# A minibinder against a Deinococcus outer membrane barrel protein

A single phenylalanine, reached by both a strand and a helix of the starting binder, marks this site on the target, an outer membrane beta-barrel domain-containing protein from Deinococcus. All structures and binding effects here are computed rather than measured, and may be mistaken.

Target: MGAAYYSILQQNVGQMVRITAGNDQIYGGFGVRVTGDVALRGETPGNSLSGAVTYRGTTGRFDGILGVGAGYNFKNASTFGELSIGVDYRVVDRVAIFAEARQHYYFNGNINPNSRNLSSIAAGFKVRF

Starting binder, 63 residues: DEPAFFVEVNLPIGDGEGGKKAAKVQAKEFKKVVKVAEKNDASDVREAALEAVKTIIDELKNQ

Predicted structure:
């Protein structure tokens, strides 16, 4: 996922997929997650692996999620920081739909032409078990 | 105990025919996972979620 971001913000036109798994109730509203961003085709930021600590607040069927974390991009051998904001809407007890935005900042050099920043938007569904 | 582990199945975002196909696959997998989730069996839900991820990734790779 993330296609809209790199199509809008970069000269590169490529496709990424994002896979995230975690535990959103380690202690109170705090959780953890791990994310793999995988390049499928075209010119992309490359593969990365990241982890974050999250905080979840709930109102009715809605959850608001904030995240802070760090990751590593294997294409440019660079570490990045991550900030995120997202919302879940719980359809049934174990399944929600979600939307999120994440901002990455690369410490070791530019990830895009003339920028250390990479923004992404993702949506989909979340399954709890 | 409340279920706490999760996996996210992202909606592919993209233009054109490839993006539409991937979105249709995701919608189909969403419906399947919701039906399994109604039984509230954690192992079955986990299996359905992982199968949905695989199916969507396979669709994206074949475009």
């Amino acid at each position: 996922m993330g296609a809209a971001y790199y199509s809008i913000l970069q000269q590169n036109v490529g496709q990424m997929v994002r896979i995230t798994a975690g535990n959103d109730q380690i202690y109170g509203g705090f959780g953890v997650r791990v994310t793999g961003d995988v390049a499928l085709r075209g010119e992309t930021p490359g593969n990365s692996l990241s982890g974050a600590v999250t905080y979840r607040g709930t109102t009715g069927r809605f959850d608001g999620i904030l995240g802070v974390g760090a990751g590593y991009n294997f294409k440019n051998a660079s570490t990045f920081g991550e900030l995120s904001i997202g919302v879940d809407y719980r359809v049934v007890d174990r399944v929600a739909i979600f939307a999120e935005a994440r901002q990455h900042y690369y410490f070791n050099g530019n990830i895009n032409p003339n920028s250390r920043n990479l923004s992404s938007i993702a949506a989909g569904f979340k399954v709890r078990f | 105990d409340e279920p706490a582990f999760f996996v996210e199945v992202n909606l592919p975002i993209g233009d054109g025919e490839g993006g539409k196909k991937a979105a249709k696959v995701q919608a189909k997998e969403f419906k399947k996972v919701v039906k399994v989730a109604e039984k509230n069996d954690a192992s079955d839900v986990r299996e359905a979620a992982l199968e949905a991820v695989k199916t969507i990734i396979d669709e994206l790779k074949n475009q």

That phenylalanine is target Phe125. The binder's strand runs between two target strands, pairing with one around Thr20 and the other around Phe125, while its two helices cover neighbouring hydrophobic side chains. Every mutation is made in the binder, on the parent sequence, meaning the best design so far.

## The strand and the helices

We begin with E8R and L60V together. Binder Glu8 forms a salt bridge with target Lys126, while Leu60 rests on target Leu40 and hydrogen-bonds through the backbone to Arg41. Against the parent sequence, the mutant is predicted to be far worse. Arg8 pairs with target Glu100 instead but comes near Arg33 and Arg102, and Val60 adds contact with Gln15 but loses the Arg41 bond. Either mutation could be responsible.

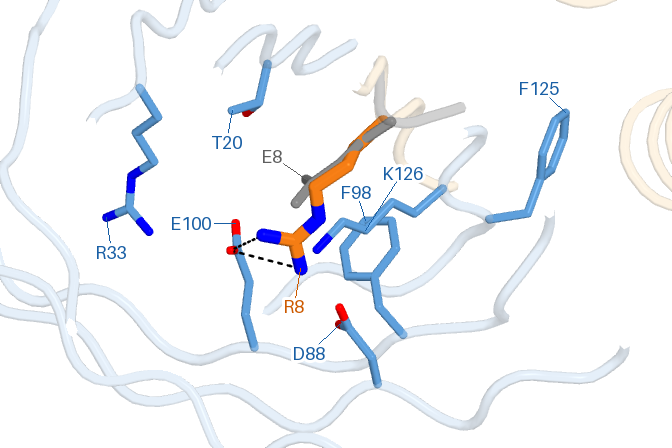
E8R beside target Thr20, Arg33, Glu100 and Lys126, with the old side chain gray, the new one orange and target residues blue. Throughout, dashed lines are the polar contacts of just the one model drawn; the discussion ignores those that don't recur across predictions.

G19S alters a first-helix glycine with no stable target contact. The predicted effect on binding is essentially nil. Serine finds no lasting partner either, and the parent sequence stays.

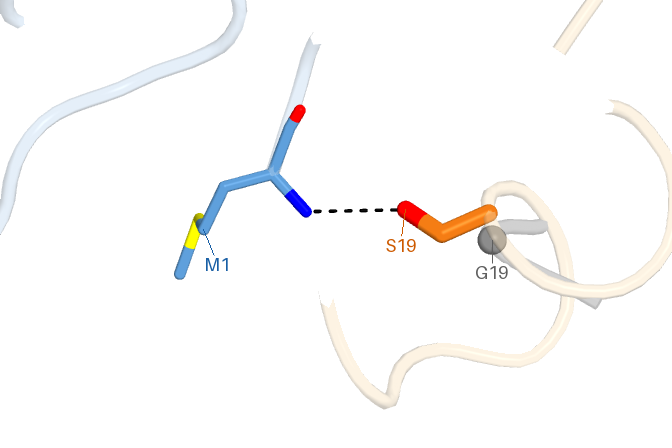
G19S with target Met1.

V9G removes a side chain that lies against target Phe125, at a position whose backbone also pairs with that residue. Once it is made, the modelled interaction is severely undermined, and no reliable pose emerges. Glycine probably both leaves a gap and loosens the strand.

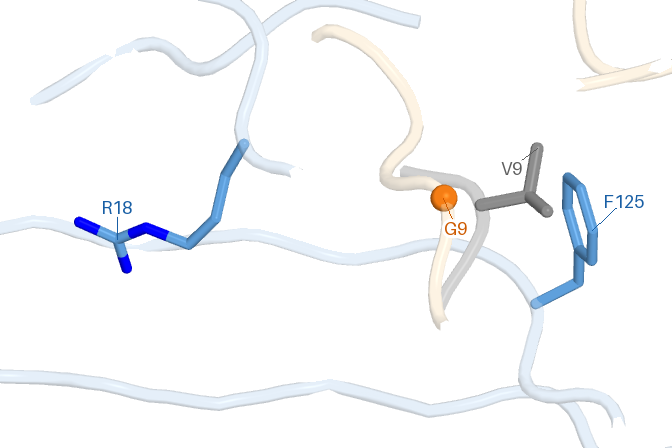
V9G with target Arg18 and Phe125.

Q63K changes the binder's terminal glutamine, which grazes target Arg41. The mutant is predicted to be worse than the parent sequence. Lysine holds no stable contact, perhaps because the arginine repels it.

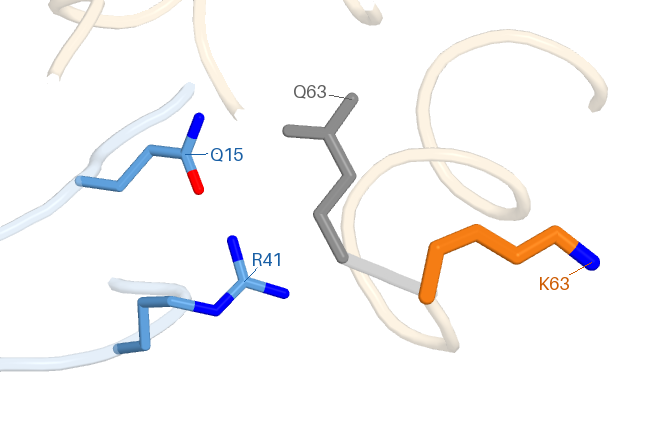
Q63K with target Gln15 and Arg41.

## Around target Arg94 and Phe129

V45S replaces a second-helix valine that leans on target Arg94. The computed result is a gain in binding, and this becomes the parent sequence. Ser45 only brushes target Arg94, Val127, Arg128 and Phe129, and binder Asn10 loses a hydrogen bond to the Arg18 backbone. The contacts do not explain the gain, though a small neutral residue may fit more easily.

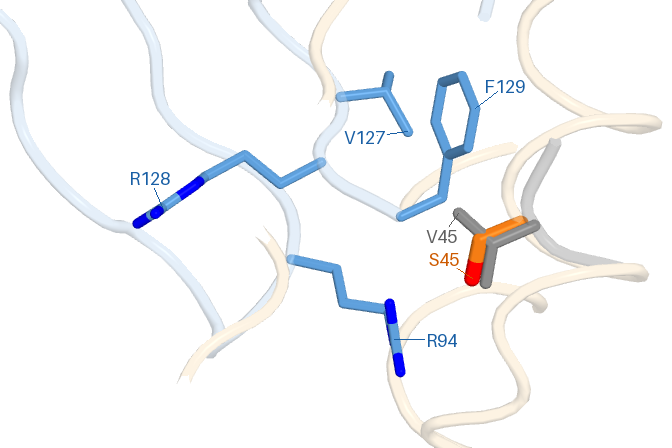
V45S with target Arg94, Val127, Arg128 and Phe129.

S45D puts a carboxylate in place of that lightly touching serine. With it, the predicted interaction is badly weakened, and the binder cannot be placed with confidence. Despite the nearby arginines, the cost may lie in pressing a charge against target Val127 and Phe129.

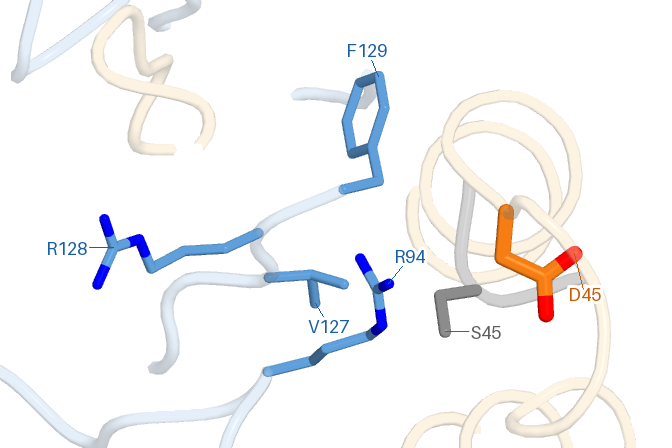
S45D laid onto the parent's pose, with target Arg94, Val127, Arg128 and Phe129.

E2S and F5H come together. Binder Glu2 skims target Gln25 and Arg128, while Phe5 sits against Asn23 and Phe129. The pair is predicted to do worse than the parent sequence. His5 keeps those contacts and adds a hydrogen bond to Asn23, but Ser2 reaches only Gln25, and binder Pro3 loses its backbone bond to Arg128. Losing either the acid or the more hydrophobic ring might outweigh the new bond.

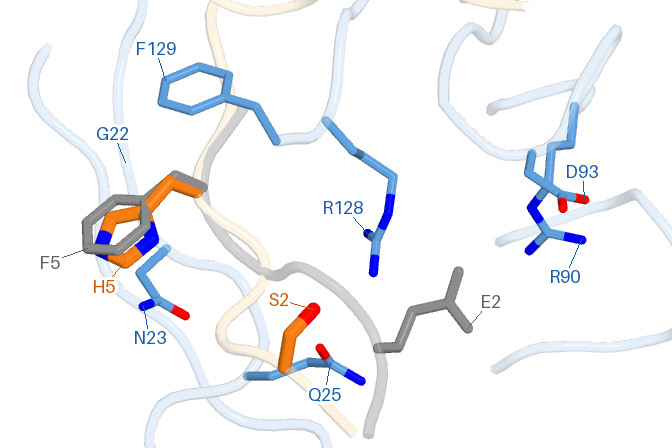
F5H and E2S with target Asn23, Gln25, Arg128 and Phe129.

## The target strands around Arg18 and Ala123

V53F enlarges a second-helix valine that has no persistent target contact. The binding prediction is about unchanged, so the parent sequence stays. Phe53 reaches target Ile19 while binder Ala4 slips off Gln25, and the added packing brings no evident benefit.

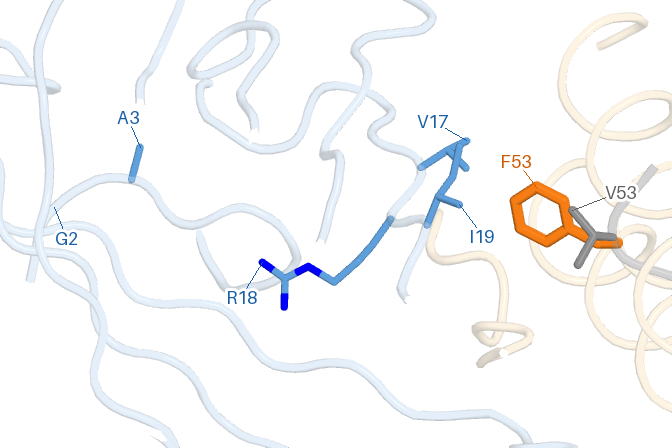
V53F with target Val17, Arg18 and Ile19.

N10A trims a strand asparagine that lies against target Phe98. Once it is made, the modelled interaction is strengthened, and the mutation is carried forward. Ala10 keeps Phe98, adds Ala123 and pairs its backbone with Arg18. Further along, binder Ile13 now pairs with and rests on target Ile121, although Pro3 loses its bond to Arg128. A small nonpolar side chain probably lets the strands close together over a longer stretch.

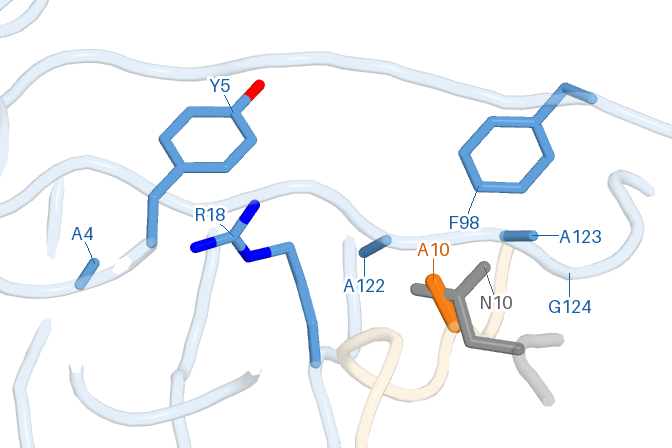
N10A with target Arg18, Phe98 and Ala123.

## Along the strand and its flanking loops

E8L and N40E alter the binder's partner for target Lys126 and a loop asparagine with a backbone hydrogen bond to target Arg94. The mutant is computed to be far worse than the parent sequence, with no trustworthy pose. Leucine cannot form the salt bridge, but N40E may contribute too.

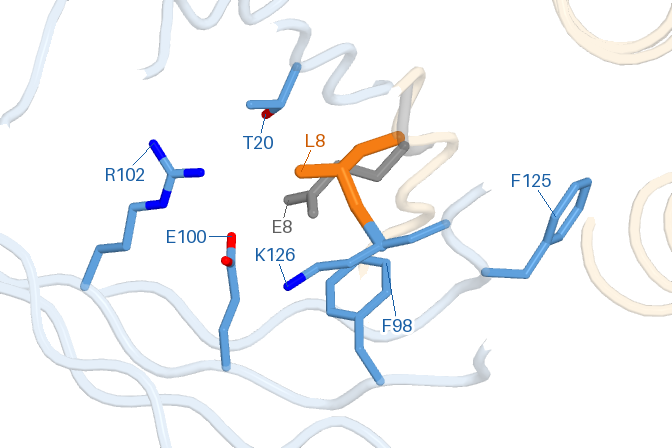
E8L with target Thr20, Phe98 and Lys126.

A4P comes with G14L. Binder Ala4 pairs its backbone with target Asp24, and Gly14 just grazes target Ile8. The prediction is a loss of binding. Pro4 keeps the pairing and adds packing on Gln25, while Leu14 only brushes Gln15. Elsewhere, binder Ala10 loses Ala123 and Asn40 loses its Arg94 bond. The loop may need glycine's flexibility, though the two mutations are not separated here.

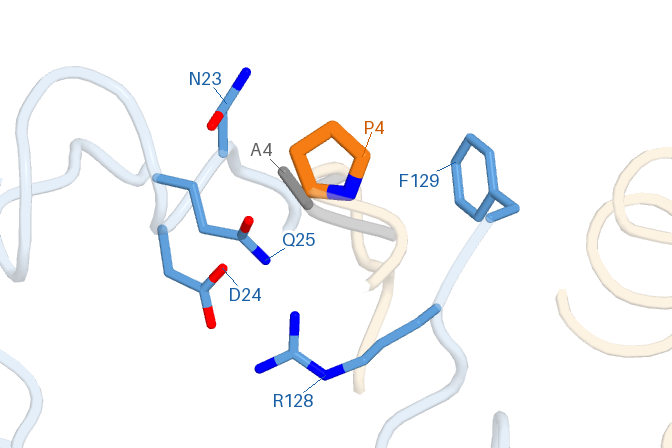
A4P with target Asp24, Gln25 and Arg128.

I13W enlarges the isoleucine that pairs with and packs against target Ile121. With tryptophan there, the predicted interaction is greatly weakened. Both contacts survive, so they do not explain the loss; the indole may simply be too bulky.

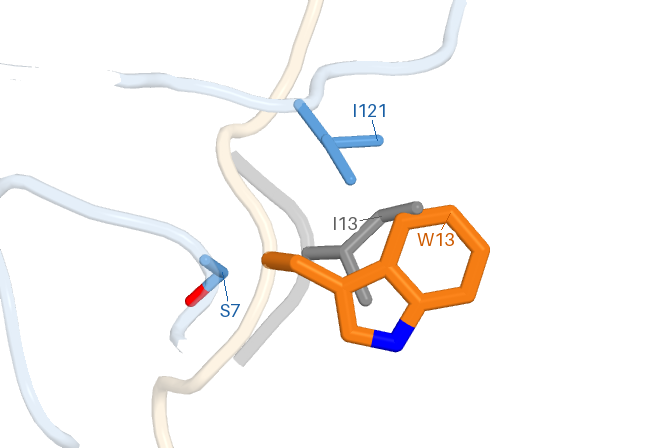
I13W with target Ser7 and Ile121.

## Around target Val127 and Lys126

A49K replaces a second-helix alanine that sits against target Val127. Relative to the parent sequence, it is predicted to be far worse, and no dependable pose is found. A long, charged side chain probably cannot fit this close hydrophobic contact.

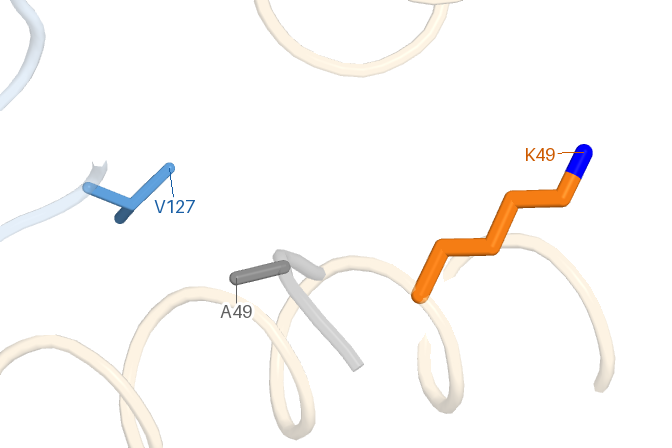
A49K laid onto the parent's pose, with target Val127.

E8D and V9A shorten the binder side chains that meet target Lys126 and Phe125, respectively. The computed loss of binding is large, and the pose is uncertain. Aspartate keeps the charge but may lack the reach, while alanine would cover less of the ring. Their effects cannot be told apart.

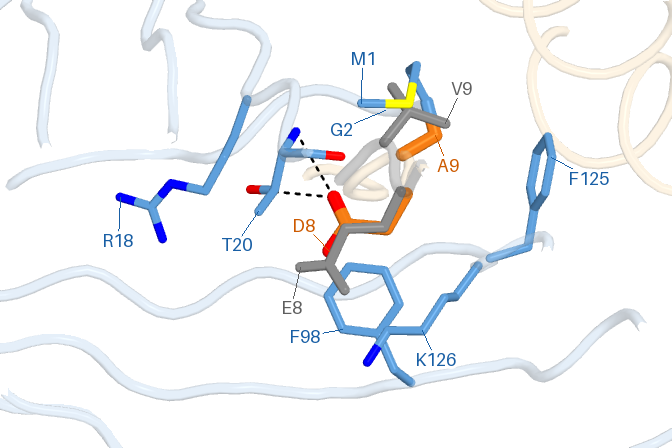
E8D and V9A with target Thr20, Phe98, Phe125 and Lys126.

E8K, made alone, reverses the charge of the glutamate that bridges to target Lys126 and packs on Thr20 and Phe98. The modelled interaction is severely undermined, again without a reliable pose. Here position 8 alone accounts for the loss, plausibly because an attraction to Lys126 becomes a repulsion.

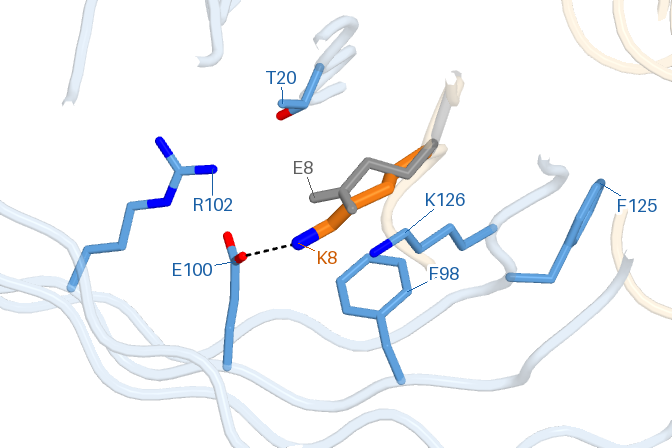
E8K with target Glu100, Arg102 and Lys126.

## The edges and centre of the site

D41A and K61V remove two binder charges: Asp41 lightly touches target Arg94, and Lys61 lies along target Leu40. The mutant is predicted to be far worse than the parent sequence and cannot be confidently placed. Such modest contacts hardly explain this, so the binder's own fold may be affected.

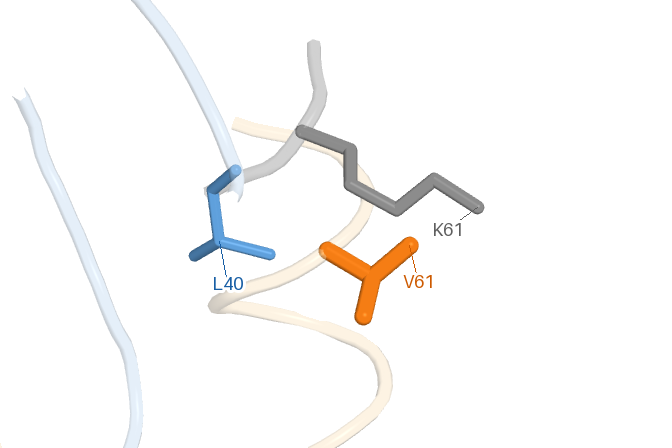
K61V with target Leu40.

E8Y and A22I replace the glutamate facing target Lys126 and a first-helix alanine that skims target Gln15. The prediction is a large loss of binding. Tyr8 keeps its backbone pairing with Thr20 and hydrogen-bonds to Glu100 and Arg102, while Ile22 has no stable contact. The new bonds may not make up for the salt bridge, although A22I could share the blame.

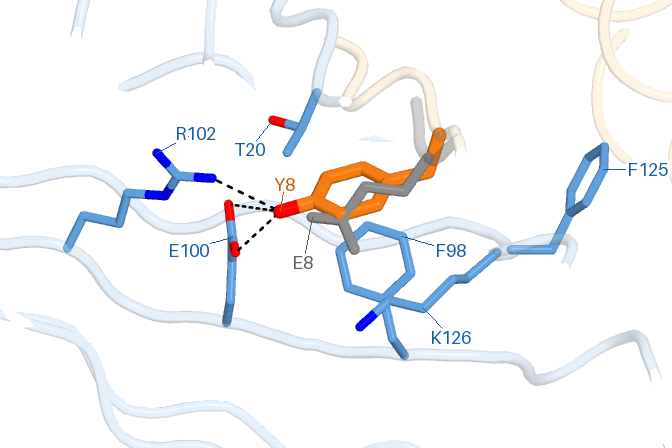
E8Y with target Glu100, Arg102 and Lys126.

A4P returns, now with Q63L. Binder Ala4 pairs with target Asp24, and Gln63 by now packs against target Arg41. Once both are made, the predicted interaction is strengthened, and both enter the parent sequence. Pro4 again adds Gln25, binder Glu2 gains hydrogen bonds to that same residue, and Leu63 only grazes Arg41. Proline may steady the approach to the strand, but it also appeared in a weaker mutant, and neither mutation is tested alone.

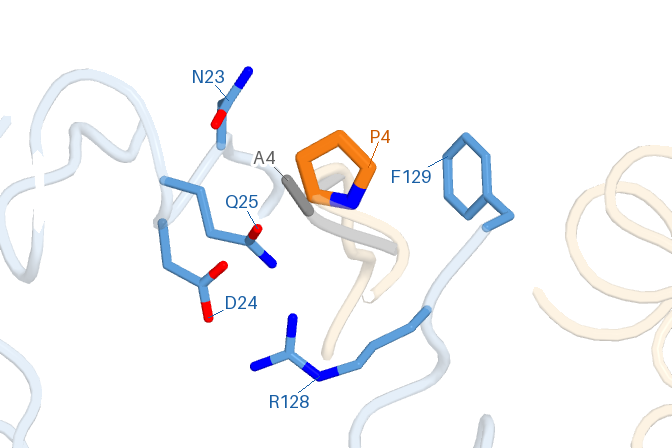
A4P with target Asp24, Gln25 and Arg128.

P12I replaces a strand proline resting on target Met16. The mutant is computed to be worse than the parent sequence. Ile12 gains a backbone bond to Met16 and packing on Arg18, but binder Leu11 loses Val17 and Ile13 loses Ala123. Proline may hold a shape that seats its neighbours better.

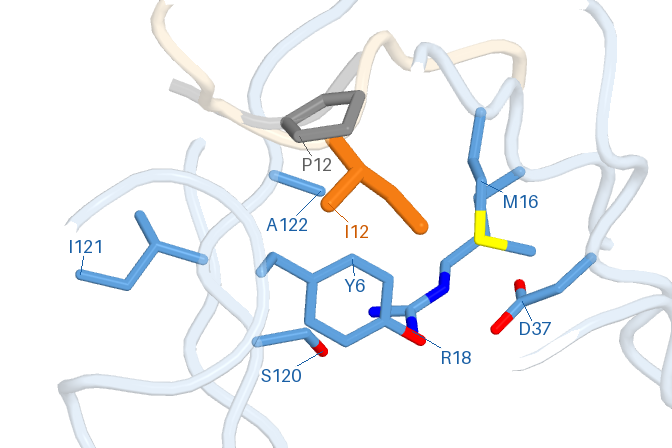
P12I with target Met16, Arg18 and Ile121.

## What the target wants

The best design carries A4P, N10A, V45S and Q63L. It is predicted to bind far better than the start, with a confidently modelled interface.

Final binder: DEPPFFVEVALPIGDGEGGKKAAKVQAKEFKKVVKVAEKNDASDSREAALEAVKTIIDELKNL

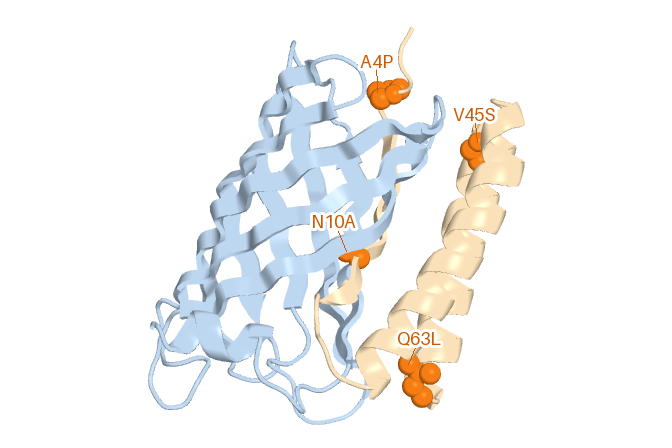
The final complex, with the target pale blue, the binder pale orange and the side chains that differ from the start as orange spheres.

The predictions favor a binder strand paired on both edges, extending to target Ile121. They favor glutamate at binder position 8 for target Lys126, valine at 9 against Phe125, and a small nonpolar residue at 10 beside Phe98 and Ala123. Proline at 12 and isoleucine at 13 are preferred to the replacements tried.

On the second helix, they favor small, uncharged residues near target Val127: serine at 45 and alanine at 49. Binder Phe5, Phe6 and Phe30 provide further packing in the model, though none is tested alone, and proline at 4 with leucine at 63 is supported only as a pair.

The predictions argue against lysine at 8, 49 or 63, aspartate at 45, glycine at 9 and tryptophan at 13. An extra hydrogen bond or packing contact does not by itself bring a predicted gain.